# Mutations in a nanobody designed against a Vibrionaceae CSD domain-containing protein

The target was a cold-shock domain (CSD)-containing protein from Vibrionaceae, and the sequence used may represent a single domain of it. The site lay mainly on its β-strands and extended into neighboring loops.

Target sequence: MISHTGIIRSYNPTNRTGLITCDLGGDIRFFGANIASQGQPVSGSLVEFDMDDSSNSLQAVKIRFV

Starting nanobody sequence: EVQLLESGGGEVQPGGSLRLSCAASGFTFEDHPASWYRQAPGKQREWVSTIFPGGTTVYAESVKGRFTISRDNAKNTLYLQMSSLRAEDTAVYYCATIDSAYRLRRGGRAAYWGQGTLVTVKP

This is the structural model for those sequences.
Amino acid sequence: MISHTGIIRSYNPTNRTGLITCDLGGDIRFFGANIASQGQPVSGSLVEFDMDDSSNSLQAVKIRFV
Amino acid sequence: EVQLLESGGGEVQPGGSLRLSCAASGFTFEDHPASWYRQAPGKQREWVSTIFPGGTTVYAESVKGRFTISRDNAKNTLYLQMSSLRAEDTAVYYCATIDSAYRLRRGGRAAYWGQGTLVTVKP
Repeated sequence: MISHTGIIRSYNPTNRTGLITCDLGGDIRFFGANIASQGQPVSGSLVEFDMDDSSNSLQAVKIRFV
Repeated sequence: EVQLLESGGGEVQPGGSLRLSCAASGFTFEDHPASWYRQAPGKQREWVSTIFPGGTTVYAESVKGRFTISRDNAKNTLYLQMSSLRAEDTAVYYCATIDSAYRLRRGGRAAYWGQGTLVTVKP
């Protein structure tokens, strides 16, 4: 399993969705339910995550605060 | 030991520009994510921008298009170029670094902080 690194660029706490910018470039969507660490996502948080393409769209899962 | 020193703050009129610098010792910006934060009077400290070792830059929505983060690896210095400044940008600006070998809990997102440099945008 390959982990990726990025930073939370935005998070909407009302609908619990957000974007991570990957350290190598590009954005990936995430849902709050896929955060595996304790704590709330805020813009500027450094994270590690896995990519999940098993649904109709690519998303970040198992999101861990670094 | 890691030390960060911000400079370049000052008073500026609305629409003006400033370039902030953050000189580092005890670590290398080339190898670590580095960030700018700011704190206005009476407000919580907020994230402004981050640059990753590979060059990827990320900005808070409130400054996107007006601020540019960069670094000069030869000088081991982080920069924030600010333009189109507004009264709402008045704050103490801090540089911060997150050592990739150093792991922080959520409340400690940056490992090292500078003392800050004040930017005042005059009314």

Numbering runs sequentially along each chain rather than by an antibody scheme, and residues belong to the nanobody unless marked as the target's. At the start, framework Trp47 and the CDR2 residues Thr50, Phe52 and Val58 gathered around target Ile7. All structures and outcomes below were predicted by computation, and no binding was measured.

## F52W + R103S

Phe52 rested against target Gly6, Ile7, Asp23 and Leu46, while Arg103 in CDR3 grazed target Glu48 and Val66. With tryptophan and serine in their places, the mutant scored below the starting design. It could not be placed reliably on the target. The larger indole may have crowded the phenylalanine's niche, although R103S could also have contributed.

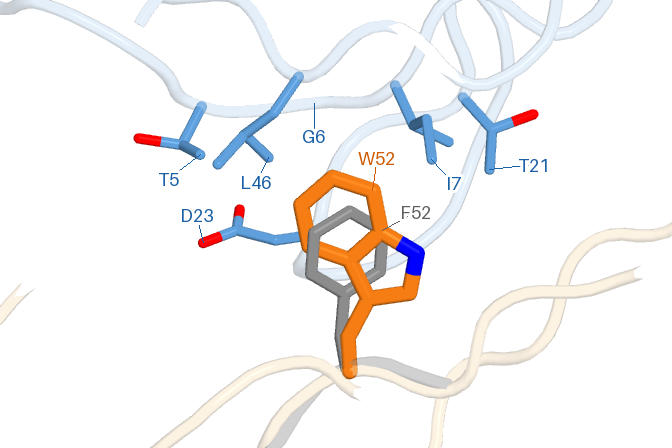
F52W overlaid on the earlier pose near target Gly6, Ile7, Asp23 and Leu46, with the old side chain gray, the new one orange and target residues blue. These views use one predicted model apiece and draw its polar contacts as dashes; the text follows the consensus of the predictions, so the two can differ.

## T56I + R106H

Isoleucine replaced Thr56, a CDR2 residue hydrogen-bonded to the backbone of target Asp23, and histidine replaced Arg106, a CDR3 residue without lasting contact. The calculation disfavored the pair and gave no dependable complex. Isoleucine may have been too bulky beside this target loop, but neither mutation was tested alone.

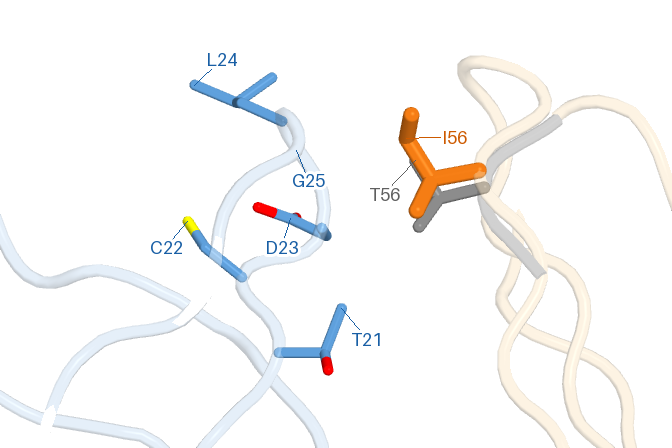
T56I beside target Thr21 through Gly25.

## F52I + T56Y + R103I + R106W

This mutant altered both the Phe52 packing around target Ile7 and the Thr56 hydrogen bond, and made the peripheral Arg103 and Arg106 hydrophobic. It scored below the starting design. Its orientation was uncertain, perhaps because removing a ring at 52 and adding one at 56 spoiled the fit of CDR2.

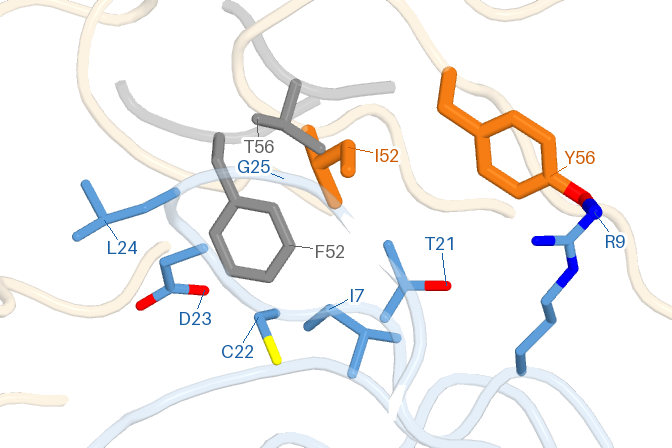
F52I and T56Y with target Ile7, Arg9 and Thr21 through Gly25.

## I98G + R106L

In CDR3, Ile98, which brushed target Leu46, became glycine, and the unengaged Arg106 became leucine. The combination was disfavored, and no well-defined binding mode emerged. Glycine at 98 may have left the base of the loop too flexible.

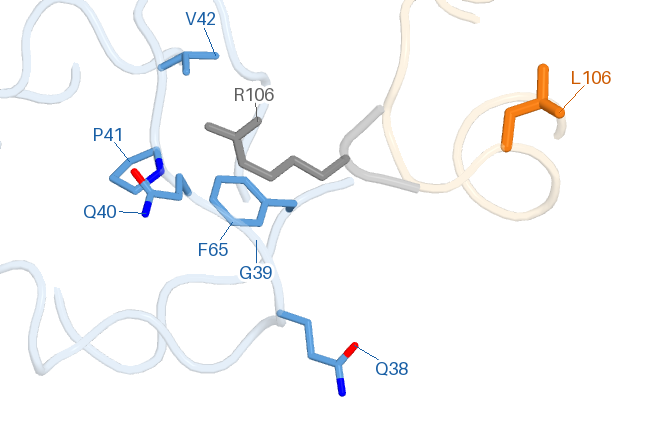
R106L overlaid on the earlier pose near target Gln38 through Val42 and Phe65.

## I98T + L104P + R106A + R109G

Of these CDR3 positions, only Ile98 had reached the target, lightly, at Leu46. The mutant scored about level with the starting design, which was retained. None of the new residues made a persistent contact, suggesting that these side chains contributed little at this stage.

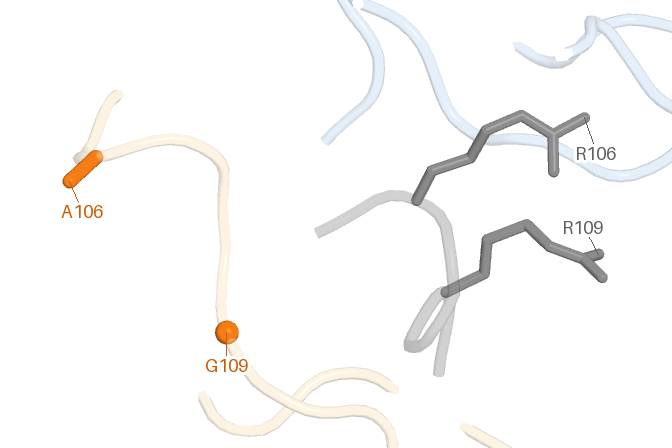
R106A and R109G, with the old binder overlaid on the new pose and no target residue close enough to draw.

## L104F + R106A

Phenylalanine and alanine replaced Leu104 and Arg106, neither of which had a steady partner on the target. The calculation was essentially indifferent, and the mutations were not kept. Phe104 only skimmed target Glu48, an acidic residue that probably offered the ring little.

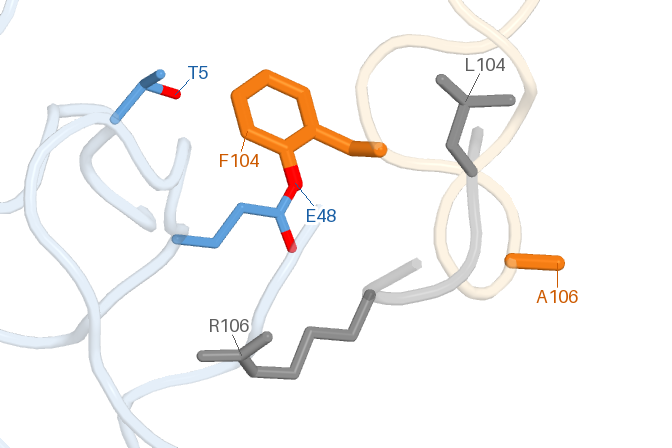
L104F and R106A with target Thr5 and Glu48, the old binder overlaid on the new pose.

## F52V + R106W

Valine replaced the Phe52 ring that spanned target Gly6, Ile7, Asp23 and Leu46, and tryptophan replaced the non-contacting Arg106. This mutant scored below the starting design and had no reliable placement. Target glycine leaves a shallow surface suited to a flat ring, which a short, branched valine probably could not cover, though R106W may have shared the cost.

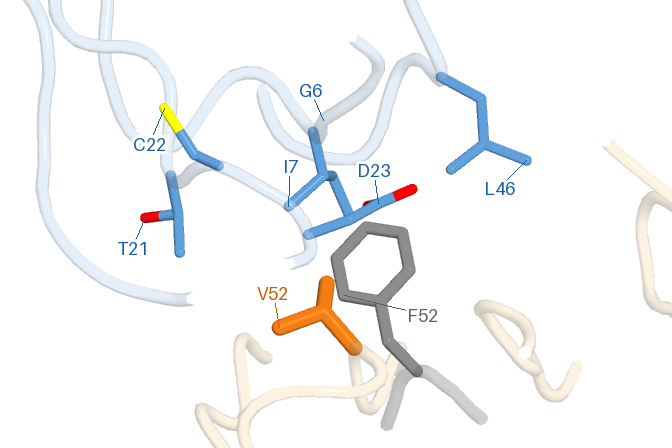
F52V among target Gly6, Ile7, Asp23 and Leu46.

## T56V + I98W + R106G + G107D

Thr56, hydrogen-bonded to the target Asp23 backbone, became valine, and Ile98, at the edge of target Leu46, became tryptophan. Arg106 and Gly107, both unengaged, became glycine and aspartate. The calculation strongly favored this mutant, and it became the running best.

Val56 lay against target Asp23, Leu24 and Gly25, and Trp98 against target Leu46. Gly106 and Asp107 lightly met target Phe65 and Val66, with Asp107 also near target Ser45. The unchanged Gly108 gained a main-chain hydrogen bond to the backbone of target Leu46. Broader nonpolar packing and a repositioned CDR3 plausibly outweighed the lost threonine bond, but no single mutation could be credited.

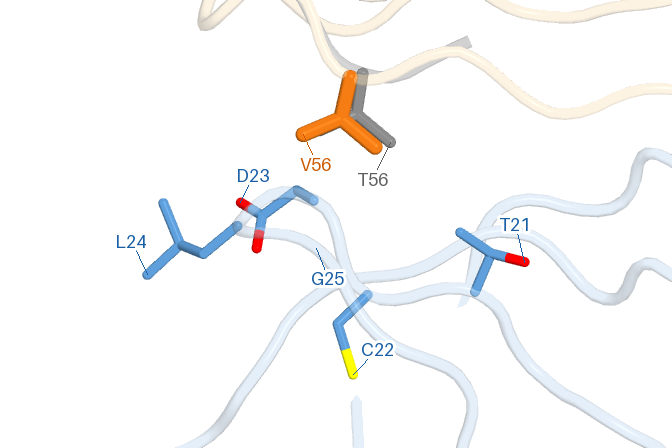
T56V beside target Asp23, Leu24 and Gly25.

## P33R + D107L

Pro33 in CDR1, which sat against target Leu46, became arginine. Asp107, loosely touching target Ser45, Phe65 and Val66, became leucine. The mutant scored far below the running best and yielded no trustworthy complex. A long, charged side chain probably suited the nonpolar leucine poorly, and losing Asp107 may have added to the penalty.

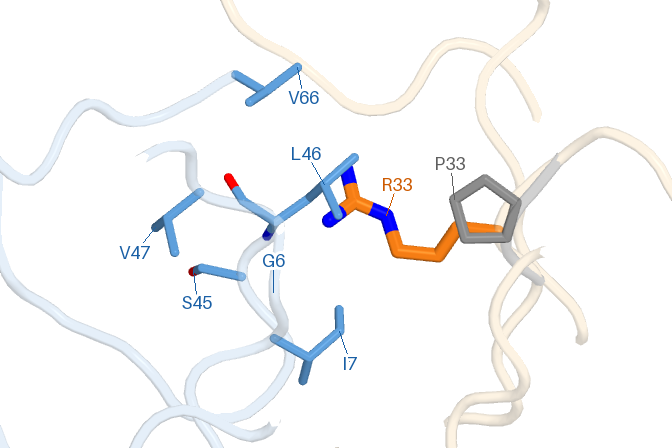
P33R overlaid on the earlier pose near target Ile7, Leu46 and Val66.

## F29V + W98T + D107N + R109L

Trp98 had covered target Leu46, Asp107 and Arg109 had grazed the target's C-terminal end, and Phe29 in CDR1 had no regular contact. Replacing them was disfavored. Thr98 scarcely reached target Leu46, Asn107 brushed target Ser45 and Phe65, and Val29 and Leu109 were unengaged. A salt bridge between Arg103 and target Glu48 also disappeared. Reduced packing at 98 was a likely contributor.

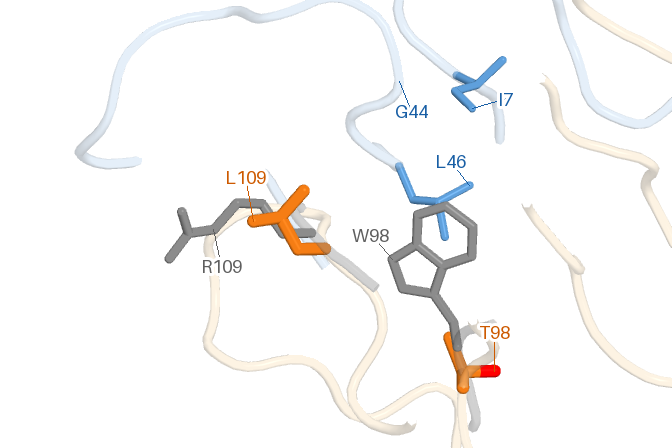
W98T and R109L with target Ile7, Gly44 and Leu46.

## W98T + A101S

Threonine again replaced the tryptophan lying on target Leu46, now alongside serine at Ala101, a CDR3 position without steady contact. The pair was heavily disfavored, and its position on the target was unresolved. Loss of the indole's broad surface may have mattered, as may an effect of serine on loop shape.

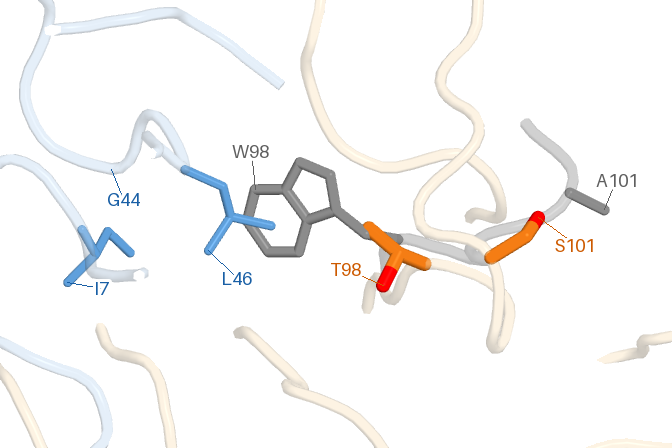
W98T and A101S with target Ile7, Gly44 and Leu46.

## T50W + G106W + D107L + G108F

Large hydrophobic residues replaced Thr50, which abutted target Ile7, and Gly106 through Gly108. Gly106 and Asp107 had skimmed target Phe65 and Val66, while Gly108 had formed backbone hydrogen bonds with target Leu46 and Val66. The result scored far below the running best, with no credible placement. Added bulk probably obstructed the close approach that backbone pairing requires, or crowded target Ile7.

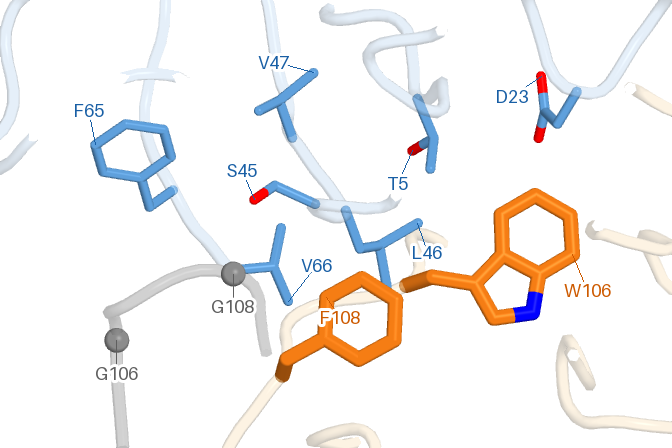
G108F and G106W overlaid on the earlier pose near target Ser45, Leu46, Phe65 and Val66.

## W98T + A101S + D107N + R109L

These mutations affected Trp98 on target Leu46, the unengaged Ala101, and Asp107 and Arg109 at the fringe of target Val66. The calculation strongly disfavored them and settled on no clear complex. The earlier mutant with F29V instead of A101S had kept a defined pose, hinting that serine at 101 compounded the loss of tryptophan.

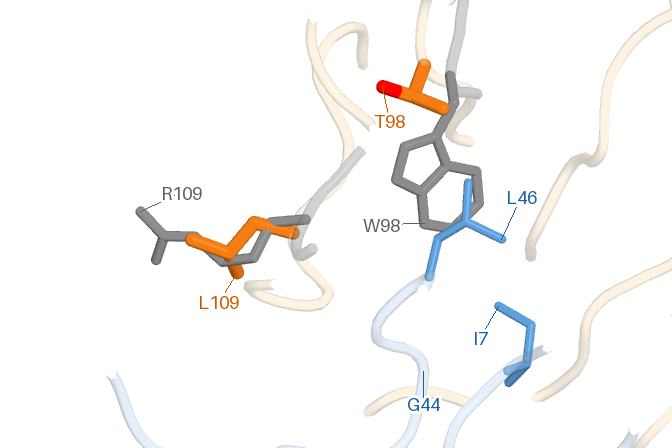
W98T and R109L overlaid on the earlier pose near target Ile7, Gly44 and Leu46.

## G54L + Y102R

Gly54 in CDR2 became leucine and Tyr102 in CDR3 became arginine; neither had consistently touched the target. The mutant scored above the running best and replaced it. Leu54 just reached target Leu24, Arg102 remained unengaged, and Leu104 now packed against target Val66. The Arg103 salt bridge to target Glu48 was lost, so it appeared dispensable. Extra nonpolar contact at the rim may explain the gain.

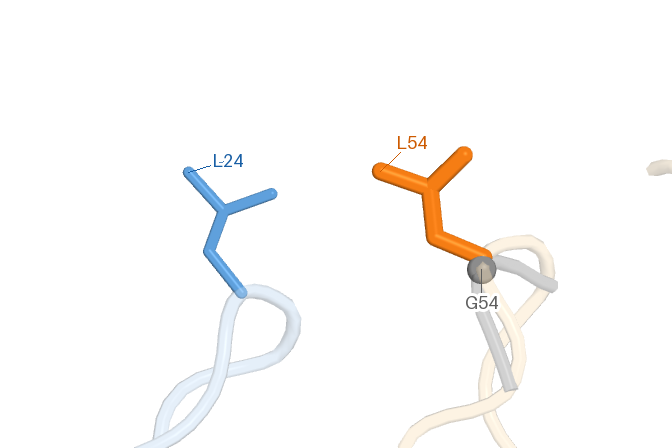
G54L beside target Leu24.

## Y59V + R109L

Valine replaced Tyr59, a CDR2 residue without stable contact, and leucine replaced Arg109, which grazed target Val66. The mutant was neither favored nor disfavored, and the running best stood. Val59 brushed target Arg9, and Leu109 brushed target Ser45 and Val66, contacts apparently too marginal to matter.

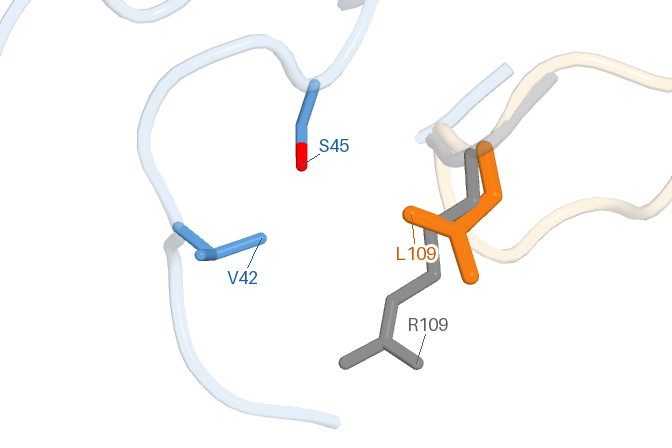
R109L near target Val42 and Ser45.

## T50M + F52W + D107L + G108M

Thr50 and Phe52, both against target Ile7, were enlarged, as was Gly108, the backbone partner of target Leu46 and Val66. The lightly engaged Asp107 became leucine. This set scored far below the running best and could not be positioned with confidence. Overfilling of snug regions was a plausible cause, in line with earlier enlargements at 50, 52 and 108.

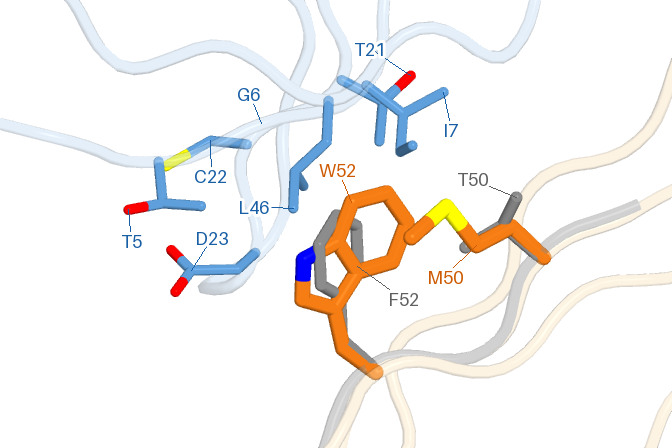
F52W and T50M overlaid on the earlier pose near target Gly6, Ile7, Asp23 and Leu46.

## V58I + L104N + G106L + D107T

Val58 had nestled against target Ile7, Arg9 and Thr21, and Leu104 against target Val66, while Gly106 and Asp107 bordered target Phe65 and Val66. Their replacement was strongly disfavored, leaving no reliable contacts to inspect. Crowding at 58, a polar amide at 104 or a stiffer loop at 106 and 107 could each have been responsible.

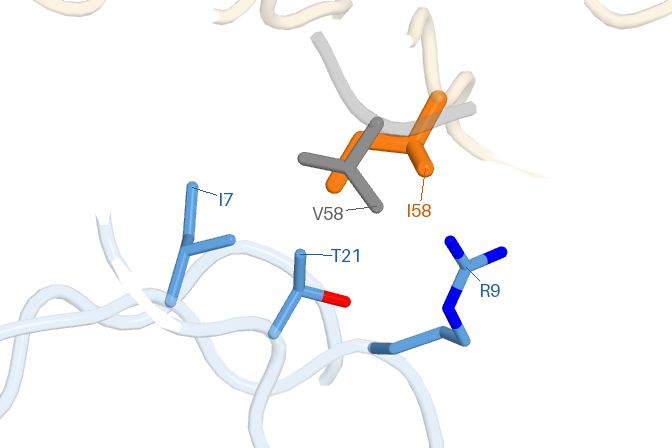
V58I with target Ile7, Arg9 and Thr21.

## A110P + A111D

Ala110 and Ala111, late in CDR3 and without steady target contact, became proline and aspartate. The calculation favored the pair, and both were carried into the running best. Neither new residue engaged the target, so their contacts did not explain the gain. Proline might have restrained the loop near Gly108.

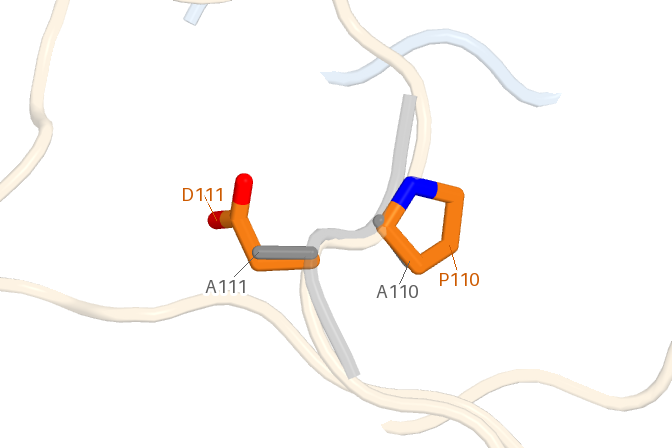
A110P and A111D, with no target residue close enough to draw.

## D31Y + F52L + W98T + D99L

Phe52 and Trp98, both by now against target Ile7 and Leu46, became leucine and threonine. The non-contacting Asp31 in CDR1 and Asp99 in CDR3 became tyrosine and leucine. The mutant scored below the running best.

Leu52 retained only target Ile7, and Thr98 only target Leu46, while Tyr31 and Leu99 found no partners. Leu54 settled onto target Leu24, but Val56 lost its packing on target Asp23 through Gly25. The smaller side chains probably could not bridge the patch as the aromatic rings had.

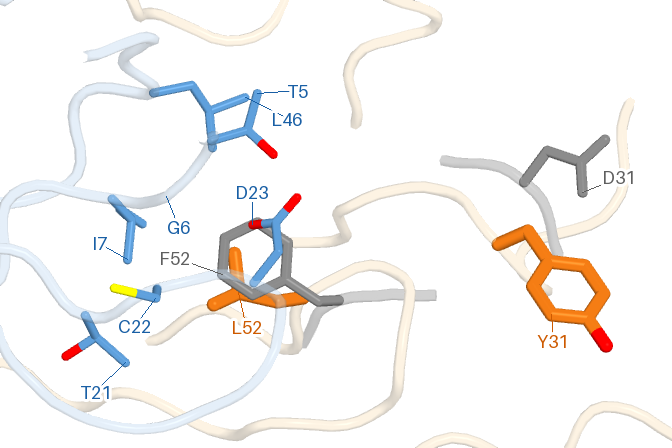
F52L and D31Y with target Gly6, Ile7, Asp23 and Leu46.

## Final design and interface preferences

The best design was the A110P + A111D mutant, which in full carried G54L + T56V + I98W + Y102R + R106G + G107D + A110P + A111D. It scored far above the start, and its interface was predicted with confidence.

Final nanobody sequence: EVQLLESGGGEVQPGGSLRLSCAASGFTFEDHPASWYRQAPGKQREWVSTIFPLGVTVYAESVKGRFTISRDNAKNTLYLQMSSLRAEDTAVYYCATWDSARRLRGDGRPDYWGQGTLVTVKP

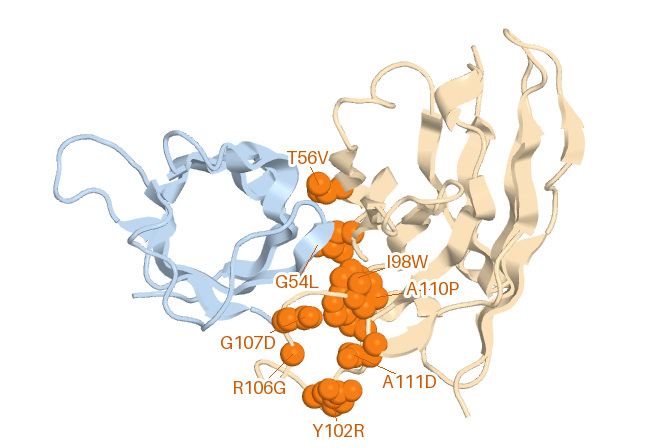
The final complex, with the target pale blue, the nanobody pale orange and side chains that differ from the start as orange spheres.

The predictions favored a binder that covers target Ile7 and Leu46 with aromatic rings, phenylalanine at 52 and tryptophan at 98, supported by Trp47 and the compact Pro33, Thr50 and Val58. At the rim, they favored modest nonpolar side chains: Val56 on the target stretch from Asp23 to Gly25, and Leu104 on target Glu48 and Val66. Glycine at 108 paired its backbone with target Leu46 and Val66, possibly helped by Gly106, Asp107 and Pro110. Framework Lys64 remained near the like-charged target Arg9, and was never varied.

Because mutations always came in groups, individual preferences remain inferences. The calculations argued against shrinking Trp98, replacing Phe52 with a larger or an aliphatic residue, placing arginine at 33, and adding bulk at 50 or within the engaged segment from 106 to 108.